Researcher: The target is a DUF732 domain-containing protein from Prochlorococcus: MKSFLFLLFLFSNSLYPVFSQSNLLESVKKNPNEARNICNKFREFNSKGISASSDKAIEYISKRNKLTPVNAEIFSIYVIGLHCPDII

The starting minibinder is: QSKLKIMLKGFSLIRNAVKTSKTAKEFKKLLKKEVKKYLKETGSASNKEVKKALKDFEKALKNSKDDDKKPVDINGPDFKKIFEALMKLFMAL

Co-folded model of the target and the binder:
């Protein structure tokens, strides 16, 4: 029993997170209502003088979509370009 | 972090092309020029995946049906195809 659990532990550590930003693009394409809701939030930020590229906006997306700040910024680029390019 | 910088560069090129062009013809010409310049400066043009993605990007530009004498329609389907192809190209870098 201990040897089996030890082998399971070793194999579980072989998973490298291959995070592909292309998965973010497909997520935005498959969830257009969510993307439009985010566009509306960006317009709300802009109406308050808060840029969609600001740390505050990126933190909002990071928490909302459970993404790292880097991935939240990339995700936001995809949302803007595909669903609210007028914010460019 | 370097992937973020690359993606932000791609986004800035298309944003600047939209903001500085008066027509869809100017937009496509400027965007293509600046993208190819960046690929040359970074030595990226020889990569097989980049070459394929560049071909797909150039095809998206060629297939755009926007009136060349009117401003680019950033809400149109052709812009979305160009944007997607550009992001895929820069993701491959």
């Amino acid at each position: 029993m201990k040897s089996f659990l030890f082998l399971l532990f070793l194999f579980s550590n072989s998973l490298y997170p291959v995070f592909s930003q292309s998965n973010l693009l497909e997520s935005v394409k498959k969830n257009p209502n969510e993307a439009r809701n985010i566009c509306n939030k960006f317009r709300e930020f802009n109406s308050k003088g808060i840029s969609a590229s600001s740390d505050k906006a990126i933190e909002y997306i990071s928490k909302r979509n459970k993404l790292t700040p880097v991935n939240a910024e990339i995700f936001s680029i995809y949302v803007i370009g595909l669903h609210c390019p007028d914010i460019i | 972090q370097s992937k973020l910088k690359i993606m932000l560069k791609g986004f800035s090129l298309i944003r600047n092309a939209v903001k500085t062009s008066k027509t869809a013809k100017e937009f496509k010409k400027l965007l293509k020029k600046e993208v190819k310049k960046y690929l040359k400066e970074t030595g990226s043009a020889s990569n097989k995946e980049v070459k394929k993605a560049l071909k797909d990007f150039e095809k998206a530009l060629k297939n755009s049906k926007d009136d060349d004498k009117k401003p680019v329609d950033i809400n149109g389907p052709d812009f979305k195809k160009i944007f997607e192809a550009l992001m895929k190209l820069f993701m491959a870098l």

Modeller: All structures and outcomes here are computed rather than measured, with each mutation judged by how its predicted interface scores.

Researcher: The first design carries p.Lys19Tyr in binder helix 1. Lys19 rests against target Ile88 and hydrogen-bonds to its backbone. What happens?

Modeller: The design is far inferior by the score, so the starting binder remains the parent sequence. No reliable binding arrangement emerges. Tyrosine may be too rigid to reproduce lysine's backbone contact.

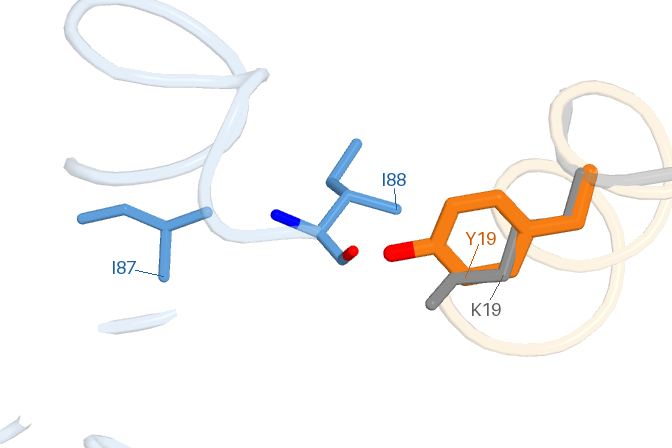
p.Lys19Tyr is overlaid on the earlier pose, with the old side chain gray, the new one orange, and target Ile87 and Ile88 blue. Dashes in these pictures mark polar contacts in a single prediction; the discussion ignores those that don't recur across predictions.

Researcher: What about p.Lys3Gln, where the helix 1 lysine touches target Gln21?

Modeller: By the score it is far superior, and it becomes the parent sequence. Gln3 still touches Gln21, while binder Phe79 gains contact with target Pro85, and binder Met91 with target Leu25 and Tyr78. A neutral amide may let the binder settle differently, though the local contact doesn't explain the gain.

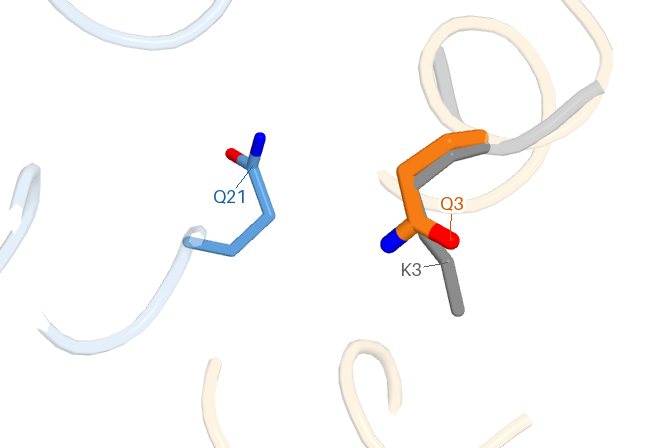
p.Lys3Gln is shown beside target Gln21.

Researcher: Leu8, in binder helix 1, lies against target Glu73 and Ile77. How does p.Leu8Val fare?

Modeller: It is far inferior by the score and is dropped. The binder's placement becomes uncertain. Valine is shorter and branches near the backbone, so it probably offers less reach and suits the helix less well.

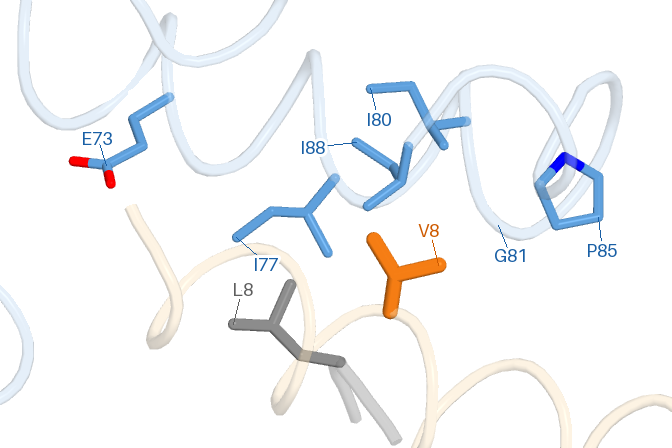
p.Leu8Val is shown with target residues including Glu73 and Ile77.

Researcher: In binder helix 4, Lys80 contacts target Leu82. What does p.Lys80Val do?

Modeller: The result is far inferior by the score, and Lys80 stays. No dependable complex is predicted. Lysine's long hydrocarbon stem may supply packing against Leu82 that valine cannot.

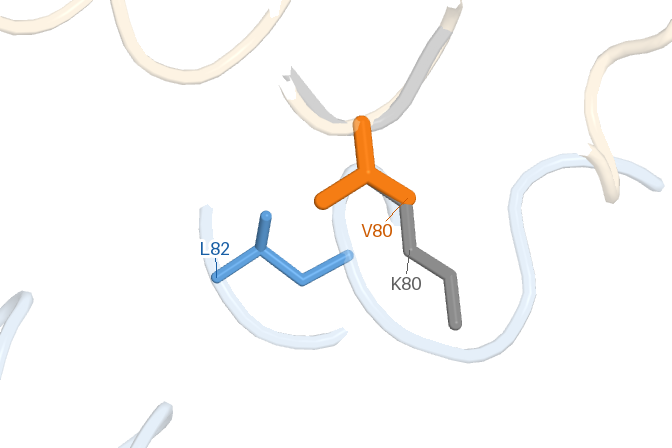
p.Lys80Val is overlaid on the earlier pose near target Leu82.

Researcher: And p.Gln3Tyr, replacing the binder glutamine that touches target Gln21?

Modeller: That design is far inferior to the parent sequence by the score, so Gln3 remains. Its docking is unresolved, but a bulky ring may fit poorly at this end of the helix.

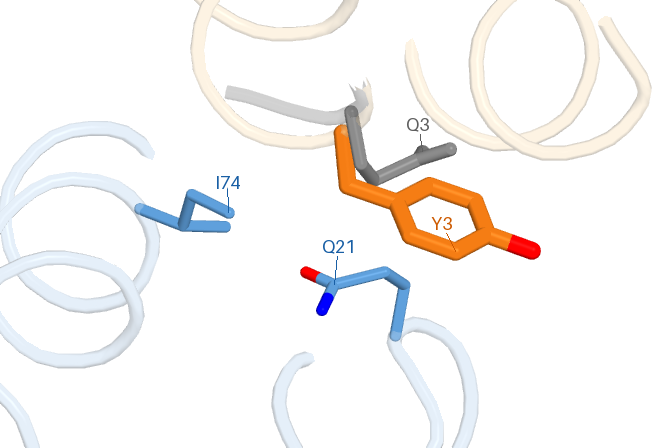
p.Gln3Tyr is overlaid on the earlier pose near target Gln21 and Ile74.

Researcher: Phe83, in binder helix 4, sits against target Ile77, Tyr78, Gly81 and Leu82. What follows from p.Phe83Leu?

Modeller: Leucine is far inferior by the score and is not kept. The model cannot place the binder with confidence. Glycine lacks a side chain, so target Gly81 probably leaves a hollow that a broad ring covers better than leucine does.

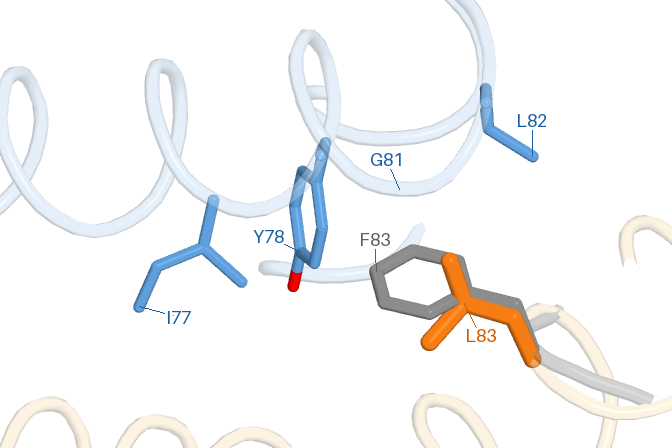
p.Phe83Leu is overlaid on the earlier pose against target Ile77, Tyr78, Gly81 and Leu82.

Researcher: Next, p.Gln3Arg comes with p.Glu84Trp. Binder Gln3 touches target Gln21, while Glu84 in helix 4 forms a salt bridge with target Lys29, near the like-charged target Glu26. How does the pair do?

Modeller: By the score it is far inferior, leaving the parent sequence unchanged. There is no trustworthy arrangement to inspect. Tryptophan cannot form the salt bridge, which may matter, but either mutation could be responsible.

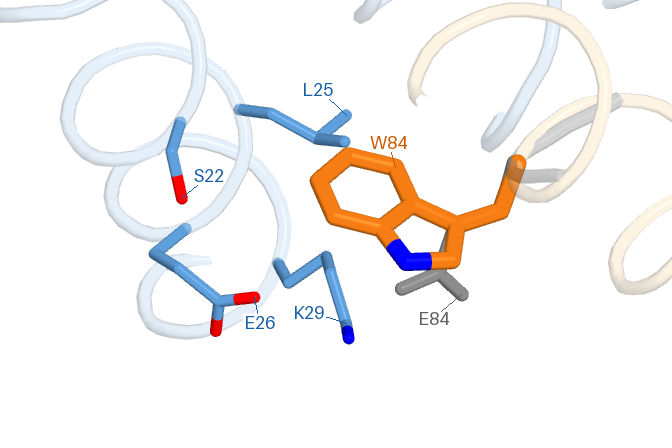
p.Glu84Trp is overlaid on the earlier pose near target Ser22, Leu25, Glu26 and Lys29.

Researcher: What about p.Gln3Asp with p.Met7Trp? In binder helix 1, Gln3 meets target Gln21, and Met7 meets target Ile74 and Tyr78.

Modeller: Together they are far inferior by the score, and neither is retained. The binding geometry is uncertain. Tryptophan might crowd a space that flexible methionine fits, although its effect cannot be separated from aspartate's.

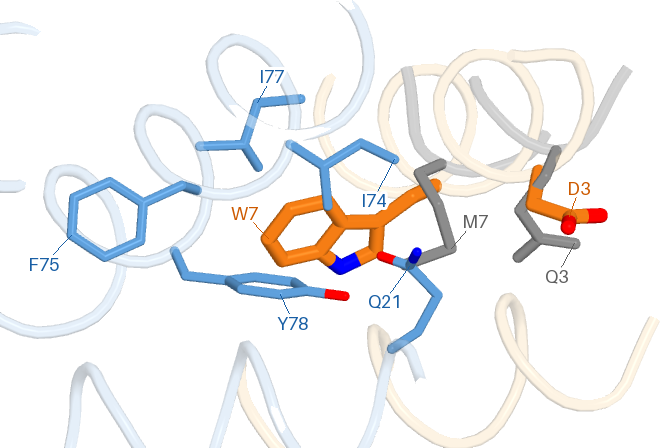
p.Met7Trp and p.Gln3Asp are overlaid on the earlier pose near target residues including Gln21, Ile74 and Tyr78.

Researcher: Returning to binder Leu8, beside target Glu73 and Ile77, what does p.Leu8Lys give?

Modeller: This design is superior by the score and becomes the parent sequence. Lys8 gives up the Ile77 contact but lies against Glu73 and forms a salt bridge with it. Unlike valine, lysine combines length with a complementary charge, which plausibly explains the difference.

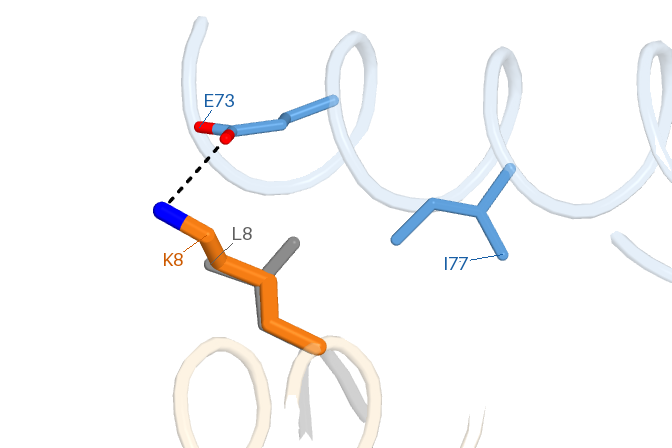
p.Leu8Lys is shown with target Glu73 and Ile77.

Researcher: Consider p.Phe83Glu with p.Glu84Leu. Binder Phe83 covers the patch around target Gly81, and binder Glu84 pairs with target Lys29.

Modeller: The combination is far inferior by the score and is set aside. No convincing placement is found. Putting a charge on a nonpolar patch and removing a salt bridge could both contribute.

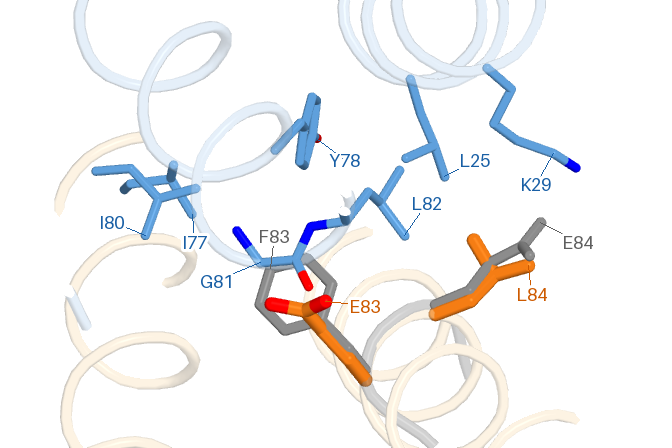
p.Phe83Glu and p.Glu84Leu are overlaid on the earlier pose near target residues including Lys29, Tyr78 and Gly81.

Researcher: How about p.Lys5Ala with p.Phe79Tyr? Lys5 in binder helix 1 has no consistent target contact, and Phe79 in helix 4 touches target Pro85.

Modeller: The pair is superior by the score, and both enter the parent sequence. Ala5 also lacks a consistent contact, and Tyr79 stays against Pro85. Binder Arg15 gains a hydrogen bond to the backbone of target Ile87, while it and binder Phe11 stop packing against target Ile88. Alanine may steady the helix, or tyrosine may shift this edge of the interface, but neither is tested alone.

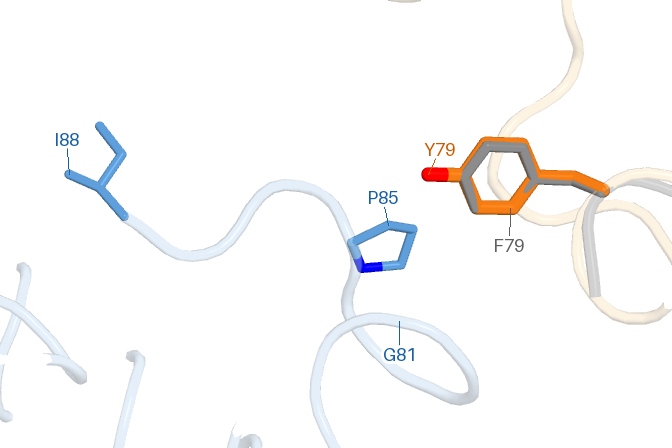
p.Phe79Tyr is shown with target Gly81, Pro85 and Ile88.

Researcher: Now p.Gln3Lys accompanies p.Met91Glu. Binder Gln3 touches target Gln21, and Met91 in helix 4 touches target Gln21, Ser22, Leu25 and Tyr78. What results?

Modeller: The design is about level by the score, so the parent sequence stands. Both new residues contact Gln21, and Glu91 hydrogen-bonds to Tyr78. Glutamine's earlier advantage over lysine therefore seems to depend on the surrounding sequence. Perhaps Glu91 offsets lysine's charge here.

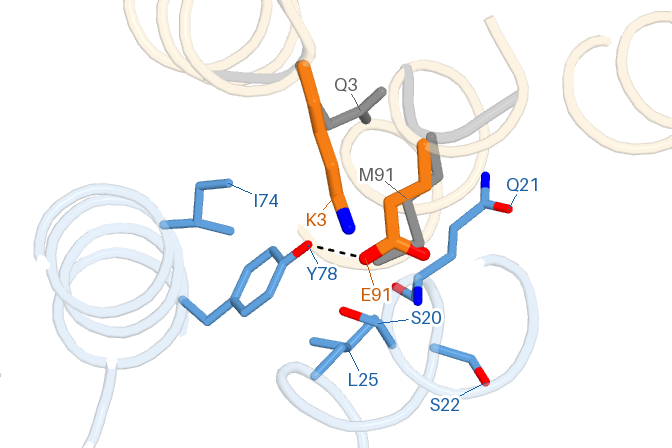
p.Met91Glu and p.Gln3Lys are shown with target residues including Gln21, Leu25 and Tyr78.

Researcher: Met87, in binder helix 4, leans on target Tyr78. What is the effect of p.Met87Trp?

Modeller: By the score, tryptophan is far inferior, and Met87 stays. Trp87 reaches target Ile74, Ile77 and Tyr78, hydrogen-bonding to the last. However, binder Met7 loses target Tyr78, and binder Phe83 loses target Ile77. The large ring appears to make its contacts at its neighbours' expense.

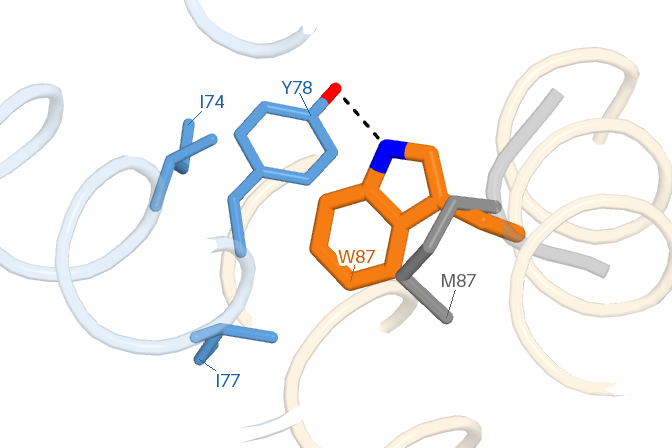
p.Met87Trp is shown with target Ile74, Ile77 and Tyr78.

Researcher: The binder's own Ile74 sits in a loop and touches target Pro85. How does p.Ile74Leu compare?

Modeller: It is inferior by the score and is not carried forward. Leu74 still touches Pro85. Binder Phe11, Arg15 and Lys19 regain contacts with target Ile88, but Arg15 loses its hydrogen bond to the backbone of target Ile87. The altered branching may nudge this edge into a less favorable arrangement.

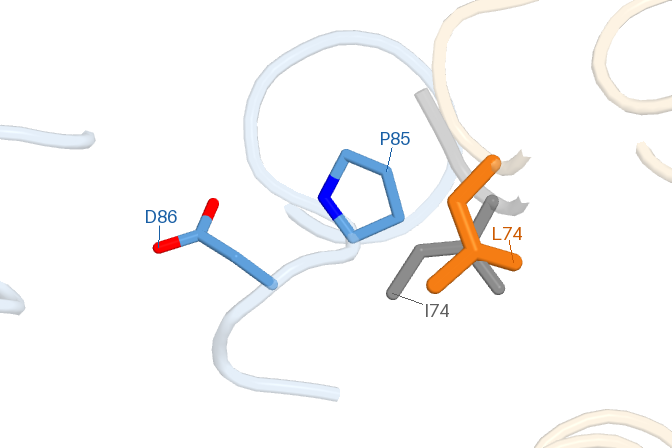
p.Ile74Leu is shown with target Pro85 and Asp86.

Researcher: What does p.Met91Glu do alone, given that binder Met91 contacts target Gln21, Ser22, Leu25 and Tyr78?

Modeller: It is roughly equivalent by the score, and the parent sequence keeps Met91. Glu91 trades that packing for a hydrogen bond to Tyr78, and binder Leu4 loses contact with target Ile74. The polar bond may compensate for the lost packing.

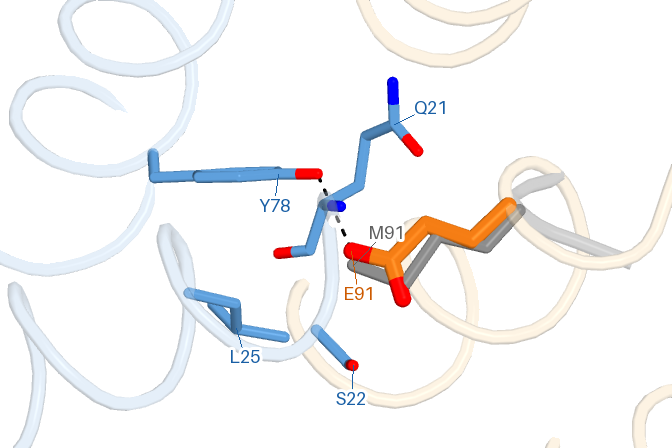
p.Met91Glu is shown with target Gln21, Ser22, Leu25 and Tyr78.

Researcher: And p.Arg15Pro with p.Phe83Val? Arg15 in binder helix 1 hydrogen-bonds to the target backbone at Pro85 and Ile87, while binder Phe83 covers target Ile77, Tyr78, Gly81 and Leu82.

Modeller: That design is far inferior by the score and is discarded. Pro15 touches target Ile88 without those hydrogen bonds, and Val83 reaches only Gly81 and Leu82. Binder Val18 gains contact with target Pro85, and binder Tyr79 hydrogen-bonds to the backbone of target Gly81. The losses probably outweigh these gains, and proline may distort the helix, but each mutation's share is unknown.

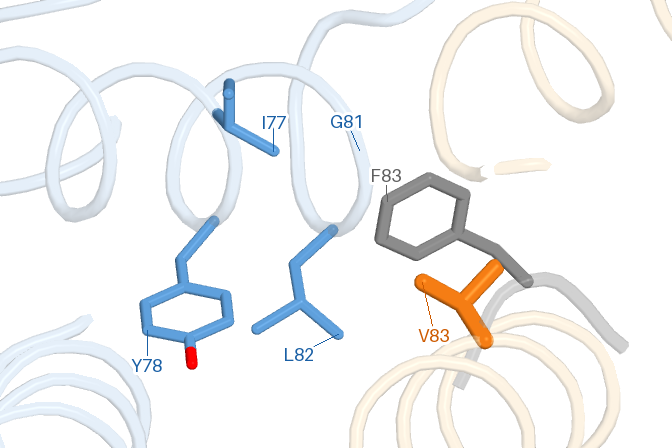
p.Phe83Val is shown with target Ile77, Tyr78, Gly81 and Leu82.

Researcher: Which design is best overall?

Modeller: It carries p.Lys3Gln, p.Lys5Ala, p.Leu8Lys and p.Phe79Tyr. It is far superior to the start by the score, with a confidently predicted interface. Its sequence is: QSQLAIMKKGFSLIRNAVKTSKTAKEFKKLLKKEVKKYLKETGSASNKEVKKALKDFEKALKNSKDDDKKPVDINGPDYKKIFEALMKLFMAL

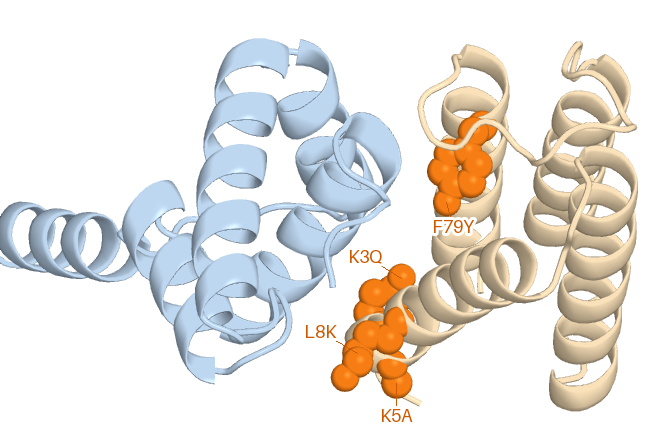
The whole final complex shows the target in pale blue and the binder in pale orange, with side chains that differ from the start as orange spheres.

Researcher: What does this target want from a binder?

Modeller: The predictions favor a closely fitted nonpolar core over the target helix from Val70 to Leu82. Binder Leu4, Met7, Phe11, Phe83 and Met87 supply it, with phenylalanine preferred at 83 and methionine over tryptophan at 87. Binder Ile74 and Tyr79 cover target Pro85.

Around that core, they favor long polar side chains. Binder Lys8 pairs with target Glu73, binder Glu84 pairs with target Lys29, and binder Arg15 and Lys80 reach the target backbone, though Arg15 and Glu84 are never changed alone. Glutamine is the safest choice at binder position 3, and position 91 accepts methionine or glutamate.

The predictions disfavor tyrosine at binder positions 3 and 19, valine at 8 and 80, and leucine at 74 and 83. They also argue against extra bulk that gains contacts by displacing neighbouring core residues.